Mutating a minibinder against a DUF2218 domain-containing protein

The target is a DUF2218 domain-containing protein from Rhizobiaceae.

Target sequence: MYKHIAEAFVAVAHAQRVTENICARVQDFCQSTVSVDPDRLLDFGDGRVIIRPVDEGLLVHVSAEHLVIFYGIRALLEGSLIKYLPRAEGAIEWLPADRAPFRAINRHVADDGAGKAKCP

Starting minibinder sequence: MVLYDDGKMKVTIDDKANMTVEAESEGGKVFMTIDLEDVKKELSEEDFKKLRKILAKIIKFFIAHN

Structure prediction before any mutation:
Amino acid sequence: MYKHIAEAFVAVAHAQRVTENICARVQDFCQSTVSVDPDRLLDFGDGRVIIRPVDEGLLVHVSAEHLVIFYGIRALLEGSLIKYLPRAEGAIEWLPADRAPFRAINRHVADDGAGKAKCP
Amino acid sequence: MVLYDDGKMKVTIDDKANMTVEAESEGGKVFMTIDLEDVKKELSEEDFKKLRKILAKIIKFFIAHN
């Protein structure tokens, strides 16, 4: 299973169209691509990307077996997204995540109140 | 140190892990710098060499398909 996992939200207009454009641009780097509505899954072999277009932008999940592949995939995504960002700054804020896609983005608010050790 | 140079695009990296991309485009020369210091700290020397090669290929791809 993939050991290195990060997620990001990228604010873009026309998220569905941007998702289609990104997938078309980077498909030559992928072993396969699959649509599981509403998600697009990009398989790189040693890594995987899941893109979920939402009203305000894209939720992106990156997982990889090795750090080299992990950073390579993140760089590929950052490069493919830079022309859609409102500022030339182009910085995507990557957050550590778990294997369950897009749960980590939603959990940062709820966690402080539990006071329990995390079970495996 | 020069990682890639084909006359249209040149990618270099210095000993502080600043990667510089210089490319010719229709509107003139494009120049950008990428700071890889934090990533370099997480990787072995061998793995960082592998990553540099991957990044150069990605940059070449985007310039060629711009």

Every structure and binding effect described here is a computational prediction, not a measurement.

Once binder aspartate 35 is mutated to asparagine, the predicted interaction is weaker than that of the parent, meaning the best design so far, here the starting sequence. Asp35 lies on a strand with no steady target contact, yet the mutant cannot be placed confidently on the target. The contacts do not explain this.

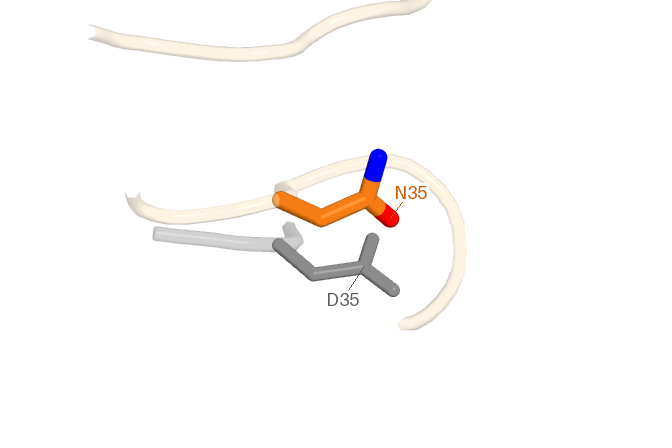
Aspartate 35 to asparagine on the parent's pose, with the old side chain gray and the new orange; target residues, blue in close-ups, are too distant to appear. Each close-up shows one of several predicted models, with close polar atoms joined by dashes; some don't hold up in repeat predictions, and the text doesn't count them.

Introduced into this binder, arginine 52 to alanine is a large improvement for predicted binding. Neither side chain at this helix position holds a target contact, but elsewhere binder Ile34 and Leu36 now meet target Tyr71, and binder Val39 reaches target Leu67. Removing a long, charged side chain may let these nonpolar residues settle closer. This design becomes the parent.

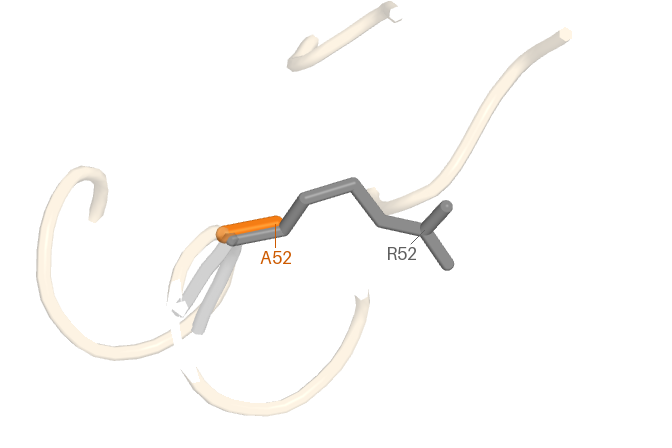
Arginine 52 to alanine, with no target residue near enough to draw.

Leucine 43 to histidine, compared with the parent, is predicted to bind far more weakly. Binder Leu43 rests against target Leu67 from a loop, and with histidine no reliable complex emerges. A polar ring is probably a poor substitute in this pairing of leucines, and Leu43 stays.

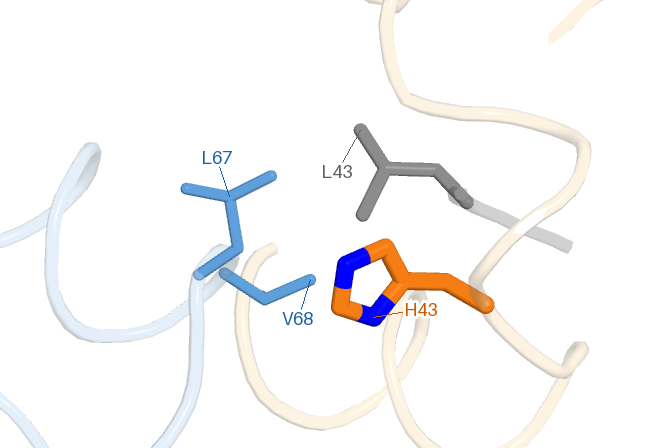
Leucine 43 to histidine, beside target Leu67 and Val68.

Mutate leucine 51 to glycine and the design ends up a much weaker predicted binder. Leu51 extends from the binder's helix to target Val68 and Tyr71, whereas the mutant has no convincing placement. Glycine removes the side chain and tends to destabilize helices, and either effect could account for the loss.

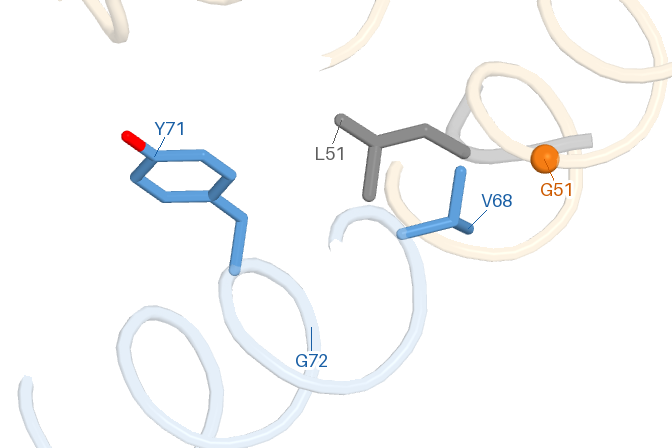
Leucine 51 to glycine, with target Val68, Tyr71 and Gly72.

Once glutamate 42 is mutated to aspartate and phenylalanine 62 to histidine, the modelled interaction is undermined. In the binder's loop, Glu42 lies against target Leu67, which the shorter Asp42 only grazes. On the helix, Phe62 covers target Arg25, Leu76, Gly79 and Ser80, while His62 keeps just Gly79 and Ser80. Binder Ile58 gains target Gly72, apparently too little compensation. Either mutation could be responsible, and neither is kept.

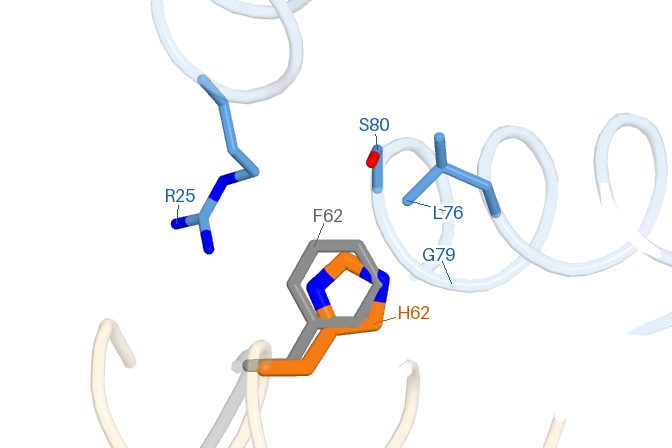
Phenylalanine 62 to histidine, with target Arg25, Leu76, Gly79 and Ser80.

Introduced into the parent, leucine 55 to tryptophan is a major setback for predicted binding. Leu55, on the binder's helix, just brushes target Ala75, and the tryptophan design finds no dependable pose. A light contact need not mean there is room for a bulky ring.

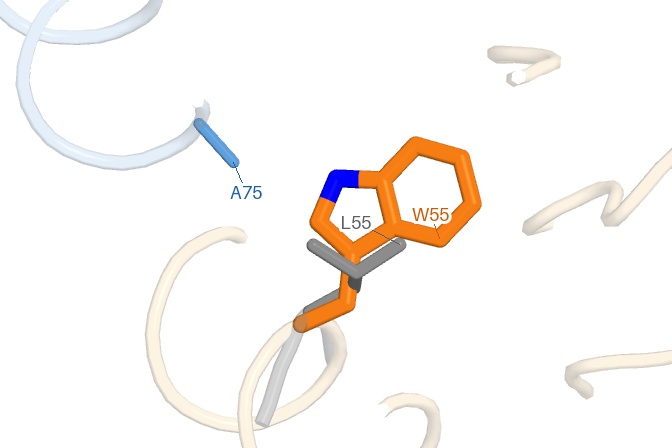
Leucine 55 to tryptophan, beside target Ala75.

Set against the parent, leucine 36 to lysine gives far weaker computed binding. Binder Leu36, in the loop, leans on target Tyr71, and with lysine the binder's placement becomes uncertain. The aromatic ring probably favors a nonpolar neighbor over a charge that is costly to bury.

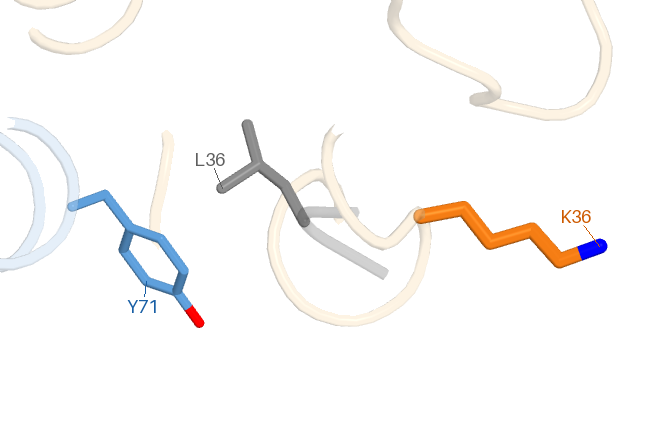
Leucine 36 to lysine, overlaid on the parent's pose near target Tyr71.

Mutate leucine 36 to aspartate and leucine 43 to lysine, and the binder ends up weaker in the prediction. It adopts a different pose, in which Asp36 touches target Leu67 and Tyr71 and hydrogen bonds to the tyrosine, while binder Lys43 loses the leucine's hold on target Leu67. The new bond does not appear to repay the loss of both leucines, though their separate effects are unknown. The parent stands.

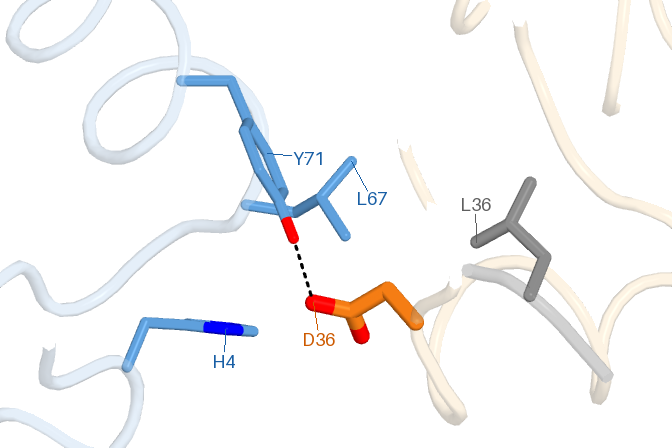
Leucine 36 to aspartate, with the parent overlaid on the new pose near target His4, Leu67 and Tyr71.

Once lysine 41 is mutated to aspartate and phenylalanine 61 to histidine, the predicted interaction is strengthened. Loop position 41 has no lasting target contact before or after. On the binder's helix, His61 keeps the phenylalanine's contact with target Phe29, adds target Asp28, and hydrogen bonds to the backbone of target Arg25. Binder Ile58 also gains target Phe29, while binder Ile34 leaves target Tyr71. A ring that can both pack and hydrogen bond plausibly suits this partly polar patch, but neither mutation is tested alone. Both pass into the new parent.

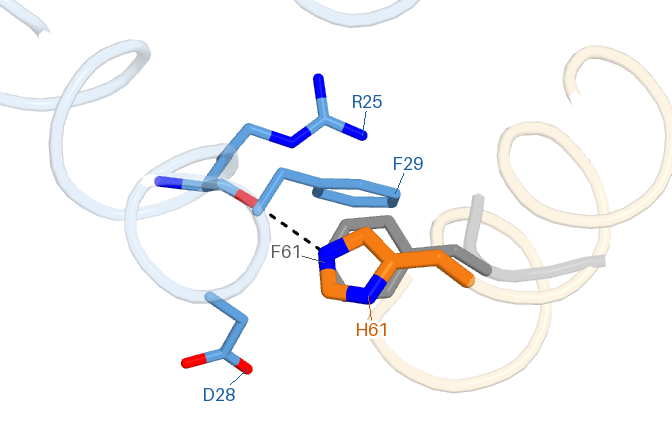
Phenylalanine 61 to histidine, with target Arg25, Asp28 and Phe29.

Introduced into this binder, leucine 55 to phenylalanine is a large setback for modelled binding. Phe55 sits against target Ala75, which leucine only skims, and binder Ile34 reaches that alanine too. These added contacts do not explain the loss. Together with the tryptophan result, it suggests that position 55 accommodates aromatic bulk poorly.

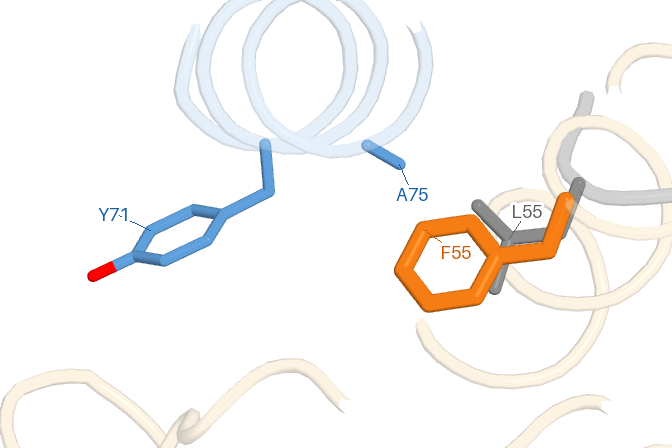
Leucine 55 to phenylalanine, with target Tyr71 and Ala75.

Aspartate 38 to alanine, compared with the parent, is predicted to bind more strongly. Neither residue at this loop position steadily touches the target, so the contacts offer no explanation. An indirect effect on the loop's charge or shape is possible. Ala38 is carried forward into the parent.

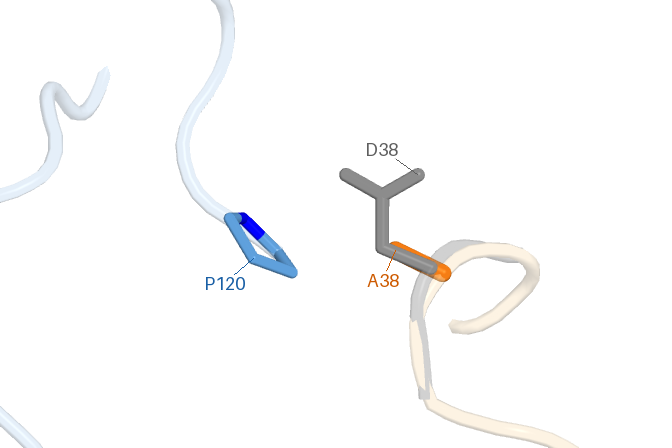
Aspartate 38 to alanine, with target Pro120.

Mutate glutamate 22 to threonine and phenylalanine 48 to tyrosine, and the design is expected to bind much like the parent. Binder positions 22, on a strand, and 48, on the helix, make no persistent target contact in either design, which may explain their tolerance. Neither mutation is kept.

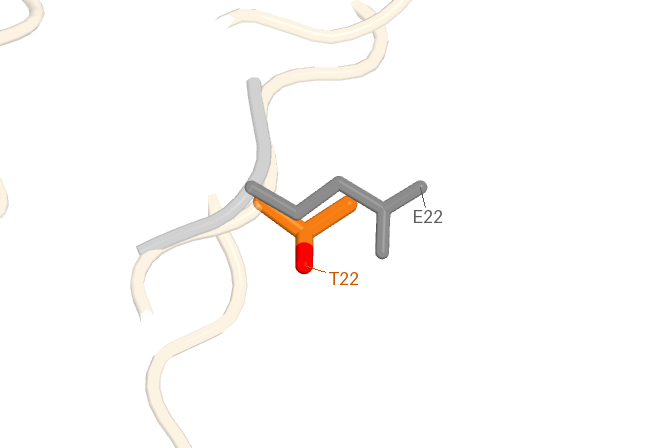
Glutamate 22 to threonine, with no target residue within drawing range.

Once aspartate 35 to asparagine is made again, now in the current parent, the predicted interaction is roughly preserved. Both side chains only graze target Tyr71, and Asp35 stays. The same mutation sets the starting design back, so an outcome can depend on the surrounding sequence.

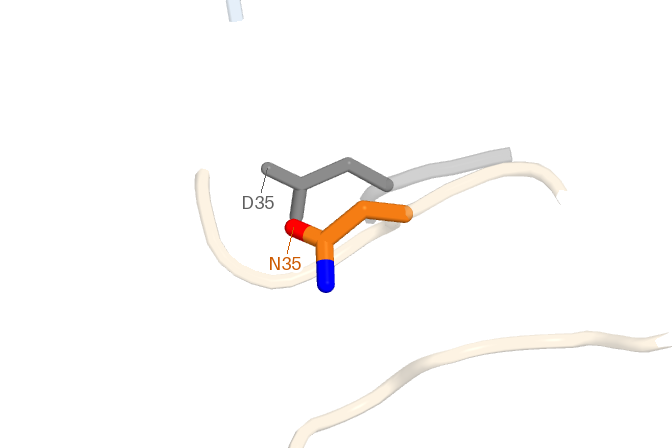
Aspartate 35 to asparagine, with no target residue close enough to show.

Introduced together, isoleucine 58 to leucine and phenylalanine 62 to leucine are about neutral for predicted binding. Binder Leu58 keeps target Phe29 and Leu76 and trades Ala75 for Gly72. Binder Leu62 retains all the phenylalanine's partners, and both it and binder His65 gain backbone hydrogen bonds to target Arg25. Nonpolar coverage may matter more here than an aromatic ring. The parent is unchanged.

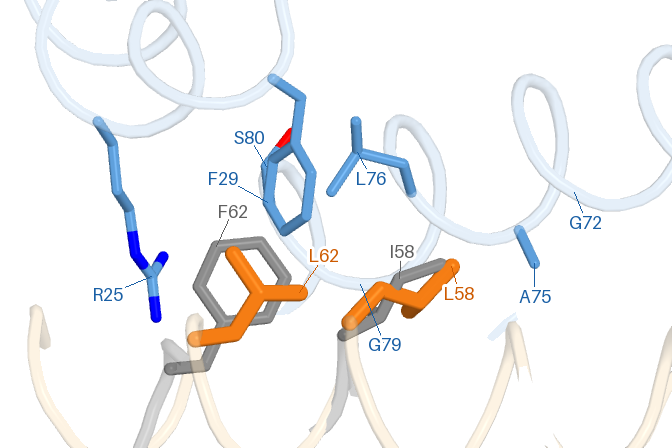
Isoleucine 58 and phenylalanine 62 each mutated to leucine, with target residues including Arg25, Phe29, Gly72 and Leu76.

Against the parent, lysine 57 to tyrosine with phenylalanine 62 to aspartate gives far weaker predicted binding. Binder Tyr57 lies against target Phe29, as the lysine does. Binder Asp62 forms a salt bridge with target Arg25 but gives up Leu76, Gly79 and Ser80. Binder His61 shifts its hydrogen bond from the target's Arg25 backbone to Asp28, binder Ile58 loses target Ala75, and binder Ile34 regains target Tyr71. Lost packing at position 62 is a likely cause, although Tyr57 may contribute.

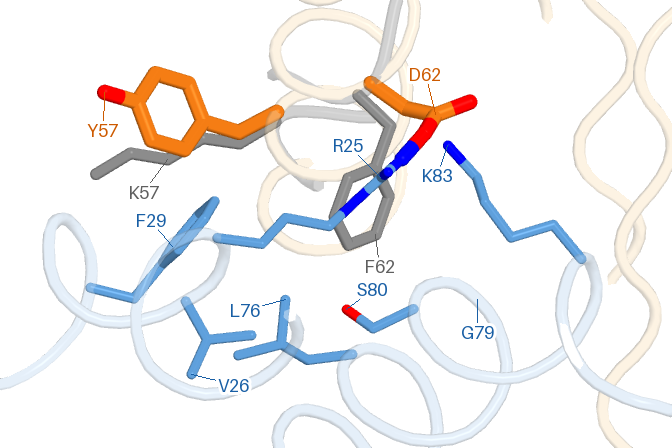
Phenylalanine 62 to aspartate and lysine 57 to tyrosine, with target residues including Arg25, Phe29, Leu76 and Ser80.

Mutate alanine 38 to tryptophan and glutamate 42 to tryptophan, and the design ends up a far weaker modelled binder. In the parent, Ala38 has no steady partner and Glu42 rests on target Leu67; the mutant cannot be positioned with confidence. Two large rings may crowd the loop, though either alone could be at fault.

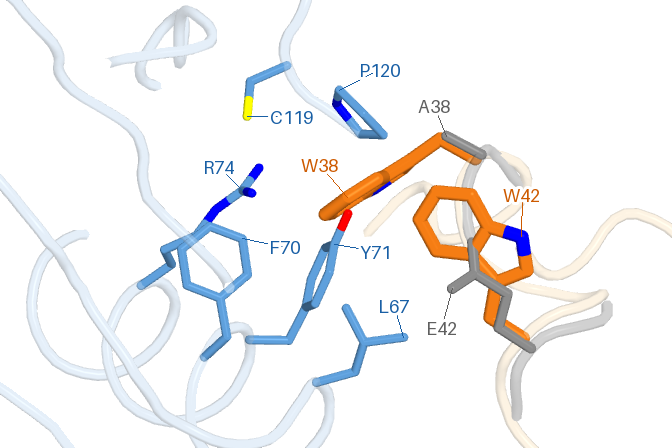
Alanine 38 and glutamate 42 each mutated to tryptophan, overlaid on the parent's pose with target residues including Leu67, Phe70, Tyr71 and Arg74.

The best design overall carries arginine 52 to alanine, lysine 41 to aspartate, phenylalanine 61 to histidine and aspartate 38 to alanine. It is predicted to bind far better than the start, with a confidently modelled interface.

Final sequence: MVLYDDGKMKVTIDDKANMTVEAESEGGKVFMTIDLEAVKDELSEEDFKKLAKILAKIIKHFIAHN

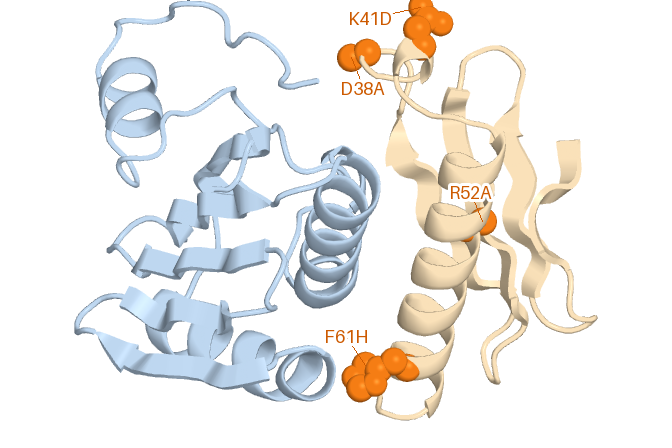
The final complex, with the target pale blue, the binder pale orange and side chains that differ from the start as orange spheres.

The predictions favor a largely nonpolar binder face laid across the target's helices. Around target Leu67, Val68 and Tyr71, they favor aliphatic side chains at binder Leu36, Val39, Leu43 and Leu51, with Glu42 and Asp47 adding packing. Further along, binder Lys57 and Ile58 meet target Phe29, and binder Ile58 and Phe62 cover the target surface from Ala75 to Ser80. Positions 58 and 62 appear to need hydrophobic side chains, with a pair of leucines serving about equally well. Histidine at binder position 61, tested only alongside Asp41, offers packing and a hydrogen bond beside target Arg25, Asp28 and Phe29. Alanine is favored at binder positions 38 and 52 despite making no steady contact.

The predictions disfavor polar or charged replacements for binder Leu36 and Leu43, glycine at 51, aromatic rings at 55 and paired tryptophans at 38 and 42. Designs with histidine or aspartate at 62 also fare worse, though each carries a second mutation. Against this target, a new hydrogen bond or salt bridge appears to be a poor trade for existing nonpolar packing.